# Refining a minibinder against a tetratricopeptide repeat protein

A shallow helical surface that mixes greasy side chains with polar and charged ones poses a double problem. A binder has to cover the hydrophobic parts closely, while any polar group it buries needs a partner to replace the water it loses. The target here, a tetratricopeptide repeat protein from Ignavibacteria, offers such a mixture.

Target sequence: MSEMLANHYFLVRNFLPAKTLFEKILIKEDSNKNIKKKLIICCVITGEIKRALELFTSLIEEDIDVILNTDLNSEDCPCPELIGQIENHNNFFNSESEYLIGLGILWLYCDLHQSLKYFNKVLVLAPDNNQYLKITSILRKRLSEDNPDQYN

The binder has 64 residues, arranged as an N-terminal loop and two helices.

Starting design: SDENPEFRKKFSLPRLEGLIAFWAARIAQVEAAAQGGLSDEEAEELDMAKGILADLRRQYREQQ

The predicted pose of the binder on its target:
Amino acid sequence: MSEMLANHYFLVRNFLPAKTLFEKILIKEDSNKNIKKKLIICCVITGEIKRALELFTSLIEEDIDVILNTDLNSEDCPCPELIGQIENHNNFFNSESEYLIGLGILWLYCDLHQSLKYFNKVLVLAPDNNQYLKITSILRKRLSEDNPDQYN
Amino acid sequence: SDENPEFRKKFSLPRLEGLIAFWAARIAQVEAAAQGGLSDEEAEELDMAKGILADLRRQYREQQ
């Protein structure tokens, strides 16, 4: 029942109990990419940015297409709405770096270029951070592959 | 967006009917299977499911 409850809480945008249940499921099924995909969003919105970033980095290293191939409509993805709320209420997070990381994460569900834009900004704040360097490298490589000379 | 932050009126009436039927059936299955009682975890999850069903029914009534 835990997964059915977690998915329902996620569907209604009640992210705290959804997060708790998804974490419990991942203890038993630590390789479930679809659970990770939803848990990342829950962690961003509940302010667990460090946890969100750990899960995000792991998932994009393993299979970035799980996030990039999100069908915003058929999956009822909350990210477009959440991005709008966060960008319109700039005090949602406790620091500039958490704001940039949170938006960088959520934007990958919607638009790869916008995700990279935000991670480039966080890298300006911490240019020697190996995790940010790794994330931006993965996103740049994928952006190049998706648009290899769209006009050429 | 900030103009419409509420999630409560997200579902159409047909979708609400489907969700209500799903959760009502799941609760009945769990209660029928609980002959020896429920663990604390199972009881907590059953309470969560009942809360979900009540919220869906409230939303359905509000849209009537």

Every structure and binding outcome below is computed, and none comes from an experiment. Each step makes one or two substitutions in the template, the best design up to that point.

## The second helix and the target's N-terminus

Step 1 makes A49Y. The binder's Ala49, in the second helix, only grazes the target's Met1 and Leu5. The predicted affinity conferred by A49Y trails that of the template by a wide margin. The variant cannot be placed reliably on the target, which suggests that a ring does not fit in the space the methyl group occupies.

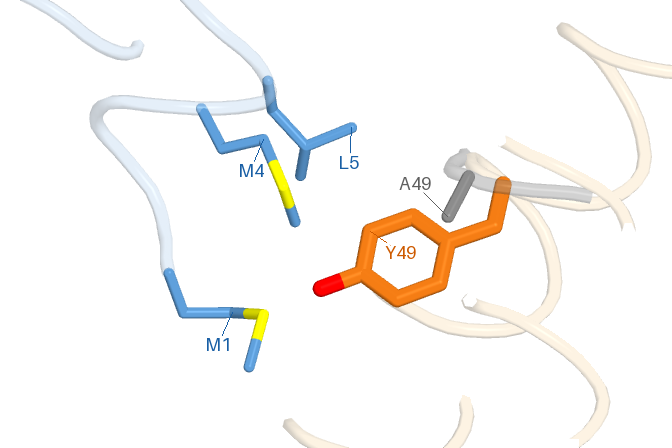
A49Y beside the target's Met1, Met4 and Leu5, with the old side chain gray, the new one orange and target residues blue. The close-ups each come from a single predicted structure, whose polar contacts are dashed; some don't hold up in repeat predictions, and the text doesn't count them.

Step 2 combines E45K and A49S. The binder's Glu45 hydrogen-bonds to the target's Ser2, rests against Leu5 and forms a salt bridge with Lys24, while Ala49 sits one helical turn along. This variant's modelled binding is far weaker than the template's, and no dependable complex emerges. Facing one lysine with another is a plausible cause, although the serine may contribute.

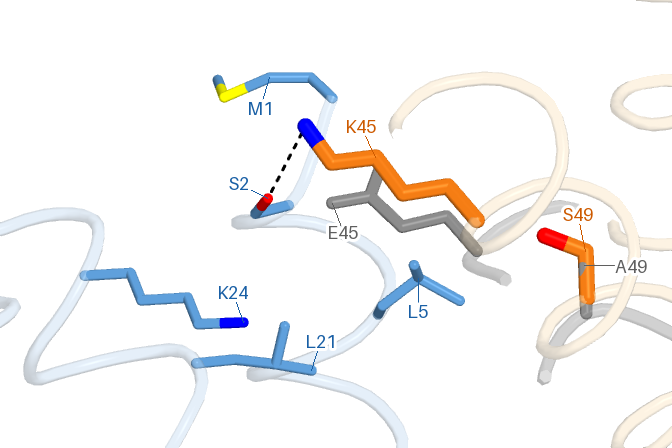
E45K and A49S with the target's Met1, Ser2, Leu5, Leu21 and Lys24.

Step 3 pairs N4G with I52Y. The binder's Asn4, in the loop, has no lasting target contact, whereas Ile52 in the second helix lies against the target's His8 and Tyr9. Edited this way, the binder is expected to bind much less strongly. Gly4 stays clear, and Tyr52 adds the target's Leu5 and Val12 and a backbone-mediated hydrogen bond with Tyr9. Further along, the binder's Glu44 pairs with the target's Lys24, but Glu41 loses its bridge there and Glu45 its hydrogen bond to Ser2. The ring may be displacing the helix, though its effect is not separated from the glycine's.

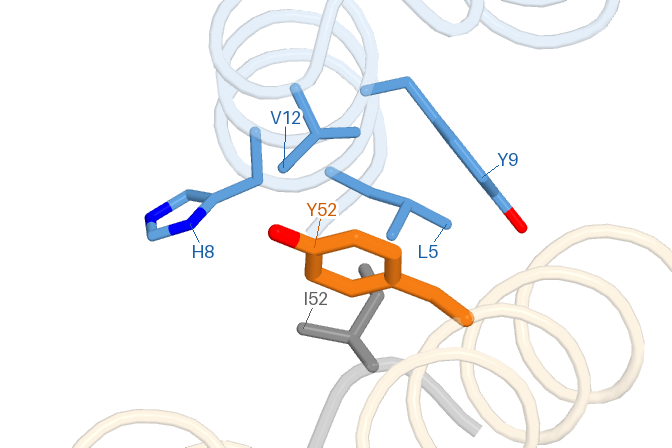
I52Y among the target's Leu5, His8, Tyr9 and Val12.

Step 4 tries A49I, replacing the alanine that skims the target's Met1 and Leu5. When it is applied, predicted binding weakens sharply. Ile49 does reach Met1, but the binder's Glu41 and Glu45 both lose their salt bridges to the target's Lys24. Even a hydrophobic side chain seems to wedge the surfaces apart when it is this large.

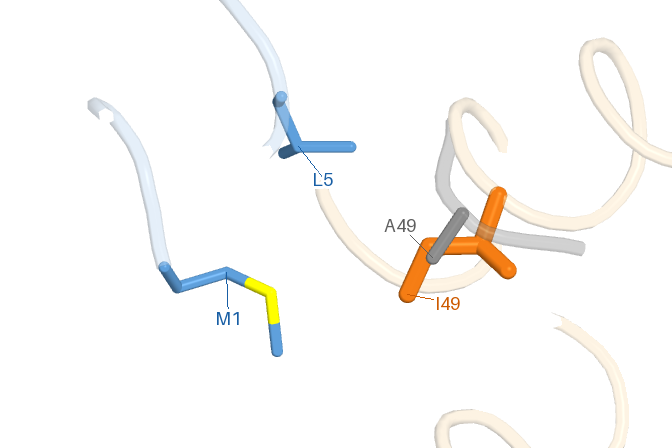
A49I next to the target's Met1 and Leu5.

## The loop and the faces of both helices

Step 5 makes F11Y in the binder's loop, where Phe11 leans on the target's Leu11 and Val12. With F11Y installed, the design is predicted to be a much inferior binder. Tyr11 keeps both neighbours and hydrogen-bonds to the backbone of the target's Leu11, and the binder's Arg26 gains contact with Met1. These contacts do not explain the loss, though the hydroxyl may cost more in space or desolvation than its bond repays.

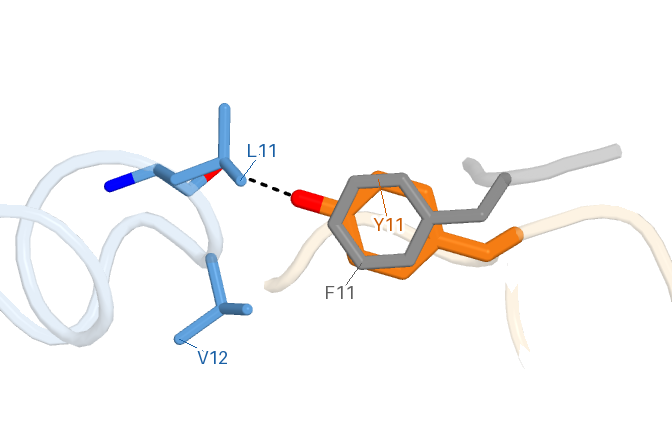
F11Y against the target's Leu11 and Val12.

Step 6 changes the first helix with W23Y and V30L. The binder's Trp23 covers the target's Met4, Leu5 and His8 and hydrogen-bonds to that histidine, while Val30 meets Met1. All told, the variant is computed to bind far more weakly, with no trustworthy binding position. Tyrosine probably cannot reproduce both the indole's breadth and its hydrogen bond, but the larger leucine could also be responsible.

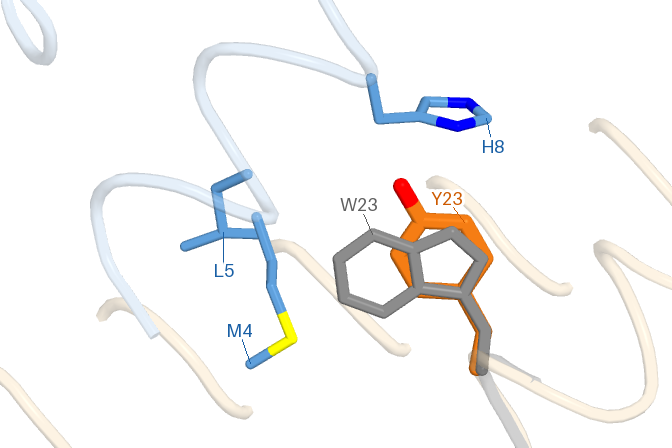
W23Y near the target's Met4, Leu5 and His8, with the variant laid onto the earlier design's pose.

Step 7 introduces A49D at the binder alanine bordering the target's Met1 and Leu5. The expected affinity falls far short of the template's, and the placement becomes uncertain. Aspartate is both larger than alanine and charged, so it is probably a poor match for a confined, greasy spot.

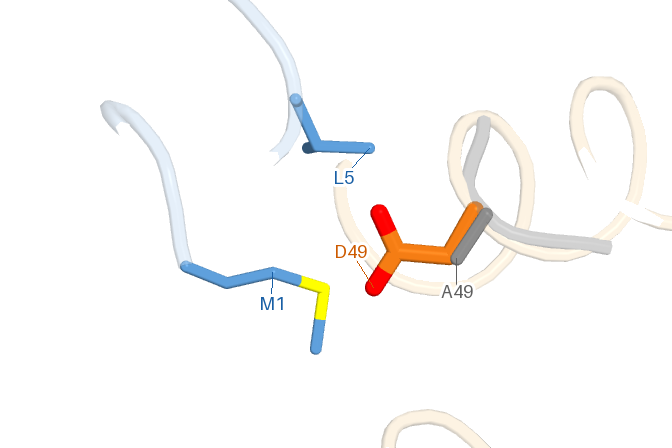
A49D by the target's Met1 and Leu5, with the variant laid onto the earlier design's pose.

Step 8 joins L19R and E45L. The binder's Leu19, in the first helix, brushes the target's Leu11, and Glu45 engages Ser2, Leu5 and Lys24. Predicted binding for this pair is much weaker than the template's, and the model finds no convincing arrangement. Leucine cannot make the glutamate's polar bonds, and arginine brings a charge toward a hydrophobic neighbour. Either could account for the result.

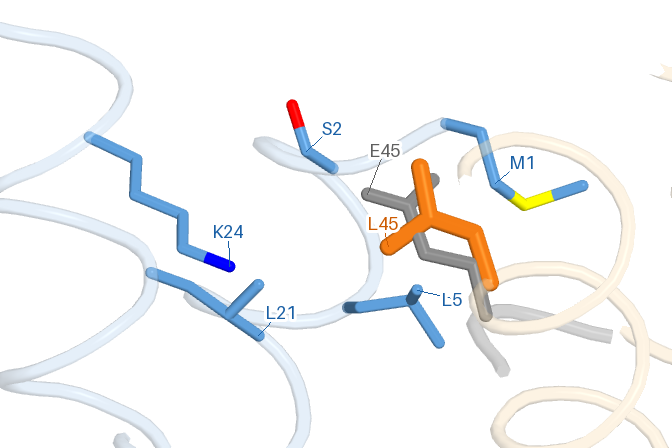
E45L with the target's Met1, Ser2, Leu5, Leu21 and Lys24.

Step 9 makes K10V and M48H. The binder's Lys10, in the loop, has no regular partner, while Met48 in the second helix spans the target's Leu5 and Leu21. With these substitutions, the binder is expected to hold the target much less strongly. Val10 makes no steady contact. His48 keeps Leu5 and hydrogen-bonds to the target's Tyr9, but gives up Leu21, and the binder's Glu45 parts from Lys24. Those losses may outweigh small gains along the first helix, though the valine's share is unknown.

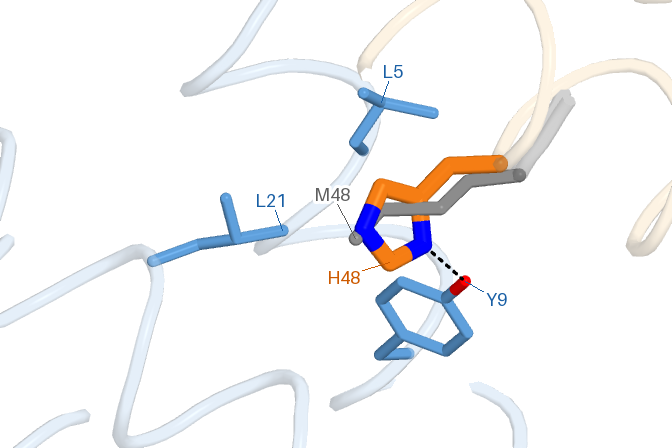
M48H among the target's Leu5, Tyr9 and Leu21.

Step 10 tests M48I alone, at the same methionine between the target's Leu5 and Leu21. Once it is applied, binding should weaken greatly, according to the prediction. Like histidine, Ile48 trades Leu21 for Tyr9, and the bridge from the binder's Glu45 to the target's Lys24 again disappears. Hydrophobicity alone seems insufficient here, and methionine's slender, flexible reach is probably what fits.

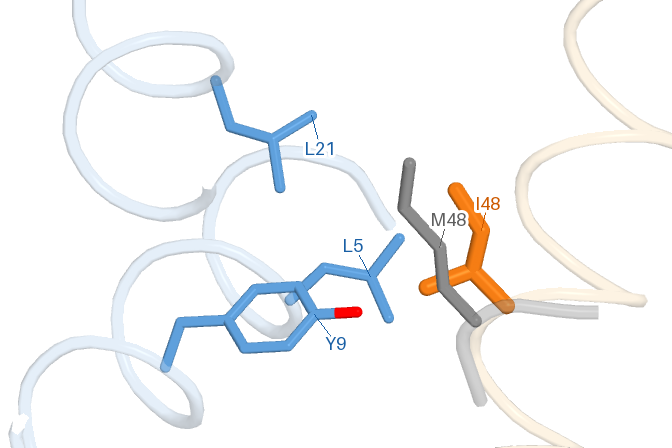
M48I among the target's Leu5, Tyr9 and Leu21.

## The loop and the edges of the interface

Step 11 combines E3N and R15E. The binder's Glu3, in the loop, has no steady target contact, and Arg15 in the first helix just skims the target's Leu11. With both installed, the design is predicted to be a superior binder, and it becomes the template. Neither new residue touches the target consistently, so the contacts offer no explanation. An effect on the binder's own conformation or charge distribution is possible, and neither substitution can take the credit alone.

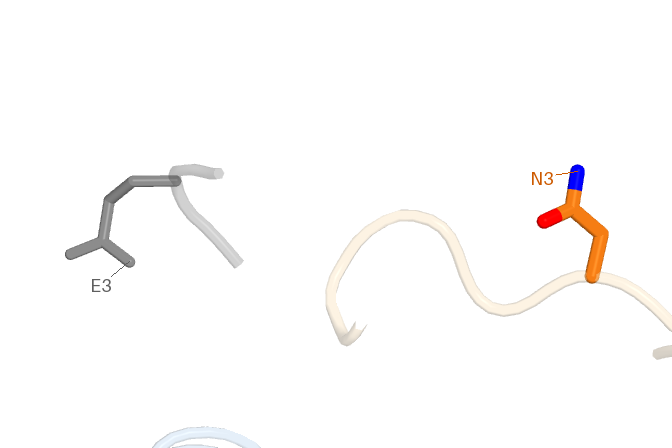
E3N, with the old binder laid onto the new pose and no target residue close enough to draw.

Step 12 pairs F11W with A49K. The binder's Phe11 sits on the target's Leu11 and Val12, and Ala49 lies close to Met1 and Leu5. Overall, this variant's computed binding is far weaker, and it lacks a reliable docked position. Earlier enlargements at position 49 make the lysine a likely culprit, but tryptophan may also be too bulky for the loop.

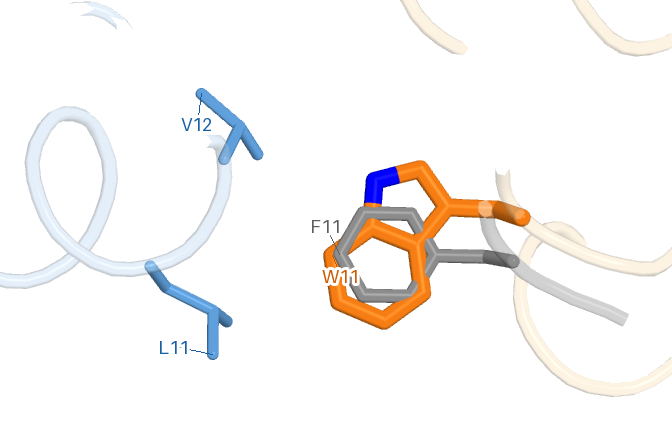
F11W beside the target's Leu11 and Val12.

Step 13 makes F11L, again replacing the ring that rests on the target's Leu11 and Val12. The predicted affinity conferred by F11L exceeds that of the template, so it is carried forward with E3N and R15E. The new leucine keeps only Val12, while the binder's Leu19 now settles against the target's His8 and Leu11. The binder's Lys9 stops pressing against the target's Arg13. A smaller nonpolar side chain may let the first helix seat more closely, which would also fit the poor showing of the larger rings.

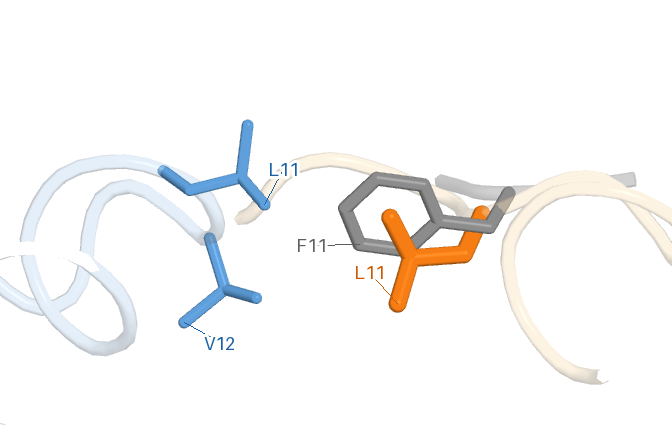
F11L beside the target's Leu11 and Val12.

Step 14 tries E6I in the loop, where the binder's Glu6 makes glancing contact with the target's Gln85. The variant's modelled binding is on par with the template's, and the substitution is not kept. Ile6 finds no steady partner, and the binder's Arg8 loses a hydrogen bond to the backbone of the target's Arg13. Neither change appears to matter much.

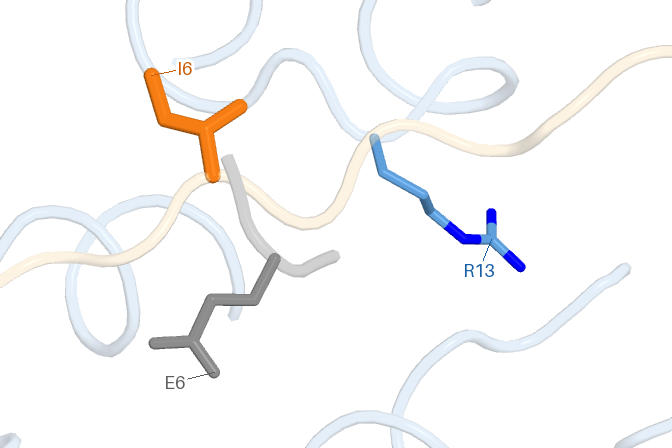
E6I near the target's Arg13, with the old binder laid onto the new pose.

Step 15 makes A54S at a second-helix position that does not regularly meet the target. So edited, the binder is expected to bind about as strongly, and the template stays as it is. Ser54 also lies away from the target, which probably explains why the added hydroxyl makes little difference.

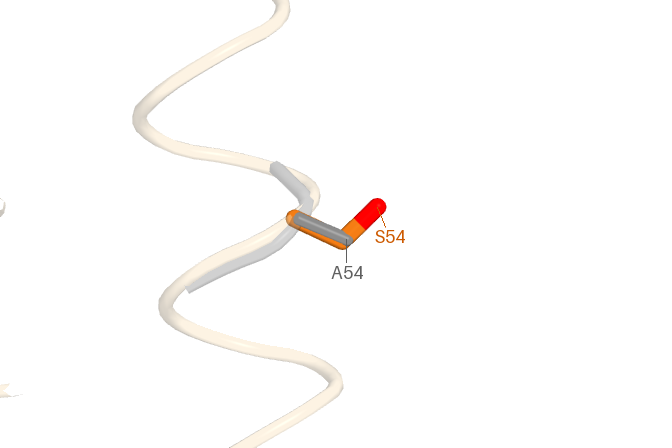
A54S, with no target residue close enough to draw.

## Charged contacts and the second helix

Step 16 combines E45I and L56F. In the template, the binder's Glu45 lies along the target's Met1, Ser2 and Leu5, hydrogen-bonds to both the side chain and backbone of Ser2, and pairs with Lys24. The binder's Leu56 touches the target's His8. When both are replaced, predicted binding weakens drastically and no credible complex is found. Losing the carboxylate fits the other results at position 45, though phenylalanine may also crowd His8.

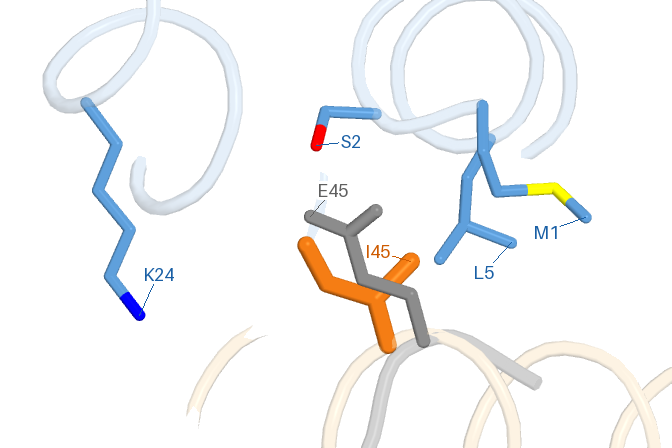
E45I with the target's Met1, Ser2, Leu5 and Lys24.

Step 17 makes K9Y and E41I. The binder's Lys9 rests on the target's Val12, shares a backbone hydrogen bond with it and forms a salt bridge with Asp76, despite the like charge of Arg13 nearby. The binder's Glu41 pairs with the target's Lys24 and Lys28. With these installed, the design is predicted to be an inferior binder. Tyr9 retains the Val12 contacts but not the Asp76 bridge, and Ile41 loses touch with the target. The binder's Glu45 bridge and Arg8 backbone bond go too. Lost charge pairing is the likely cause, though the cost cannot be divided between the substitutions.

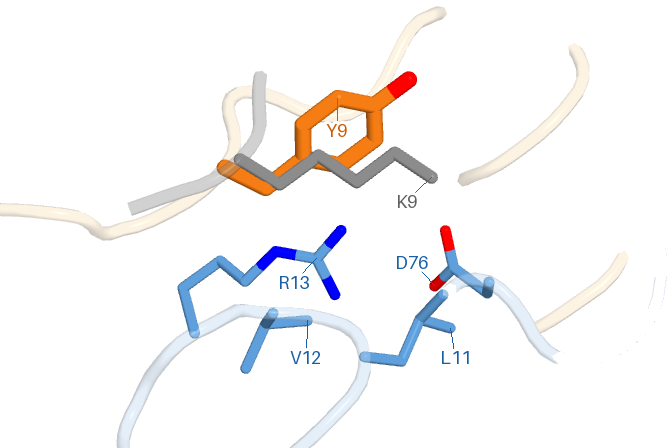
K9Y with the target's Leu11, Val12, Arg13 and Asp76.

Step 18 tests I52T, where the binder's isoleucine lies against the target's His8 and Tyr9. On balance, the variant binds more weakly in the model. Thr52 keeps His8 but no longer reaches Tyr9. Together with the earlier tyrosine variant, this suggests that the position suits a medium-sized nonpolar side chain.

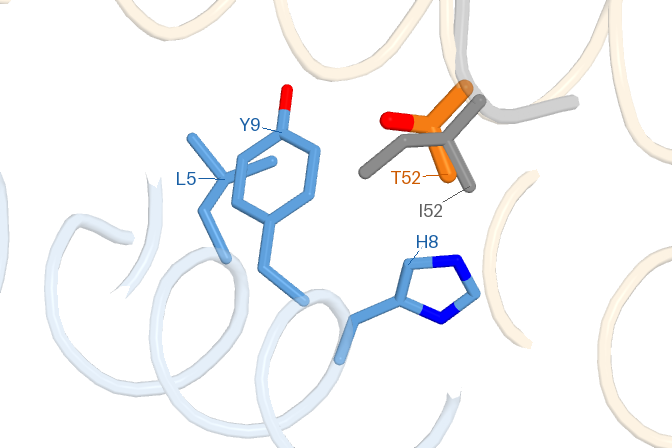
I52T near the target's Leu5, His8 and Tyr9.

Step 19 applies A49D to the current template, whose Ala49 still grazes the target's Met1 and Leu5. The predicted affinity lags far behind the template's, and again the variant has no dependable placement. The changes elsewhere in the binder apparently do not make room for a carboxylate here.

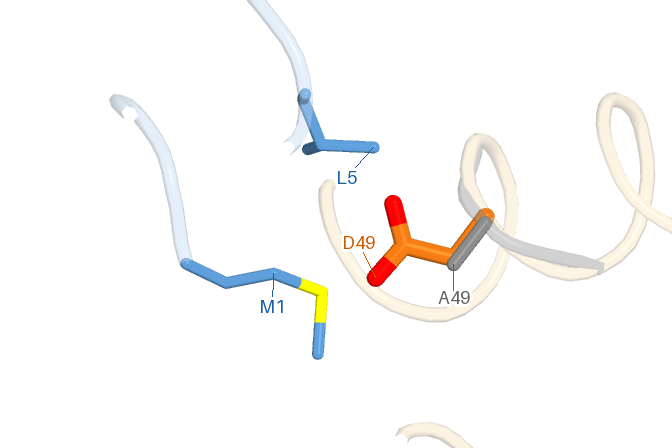
A49D by the target's Met1 and Leu5, with the variant laid onto the earlier design's pose.

## What this target wants from a binder

The best design carries E3N, F11L and R15E. It is predicted to bind more strongly than the starting design, with a confidently modelled interface.

Final design: SDNNPEFRKKLSLPELEGLIAFWAARIAQVEAAAQGGLSDEEAEELDMAKGILADLRRQYREQQ

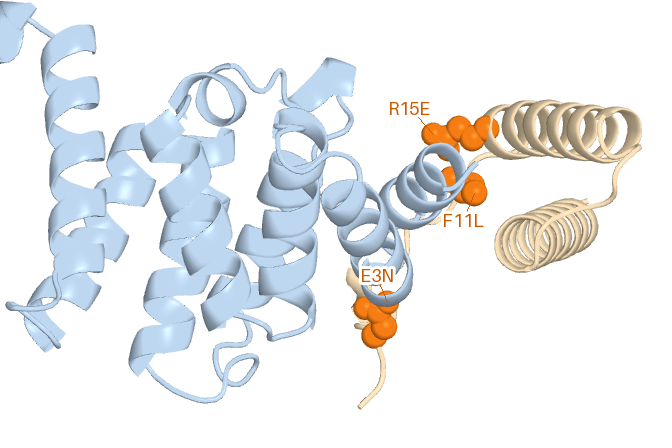
The whole final complex, with the target pale blue, the binder pale orange and the side chains that differ from the start shown as orange spheres.

The predictions favor a close hydrophobic fit along the target's N-terminal helix. The binder's Trp23 covers Met4, Leu5 and His8, flanked by Leu19, Phe22, Arg26 and Val30. From the second helix, flexible Met48 reaches the target's Leu5 and Leu21, and Ile52 fits against His8 and Tyr9. Position 49 does best as alanine, since tyrosine, isoleucine and aspartate each sharply reduce predicted binding on their own.

Around this core, the predictions favor complementary charges: the binder's Glu45 for the target's Ser2 and Lys24, Glu41 for Lys24 and Lys28, and Lys9 for Asp76. These residues, like Trp23, are replaced only in pairs of substitutions, so their individual weights remain uncertain.

In the loop, leucine is favored over an aromatic ring at binder position 11. The binder's Phe7, never varied, ends up among the target's Phe15, Ile45, Leu82, Gln85 and Phe92. Asn3 and Glu15 help as a pair for unclear reasons, while binder positions 6 and 54 tolerate the changes tried. The things to avoid are bulk or charge at position 49, a branched or ring-shaped side chain at 48, and any new contact gained at the expense of the salt bridges to the target's Lys24.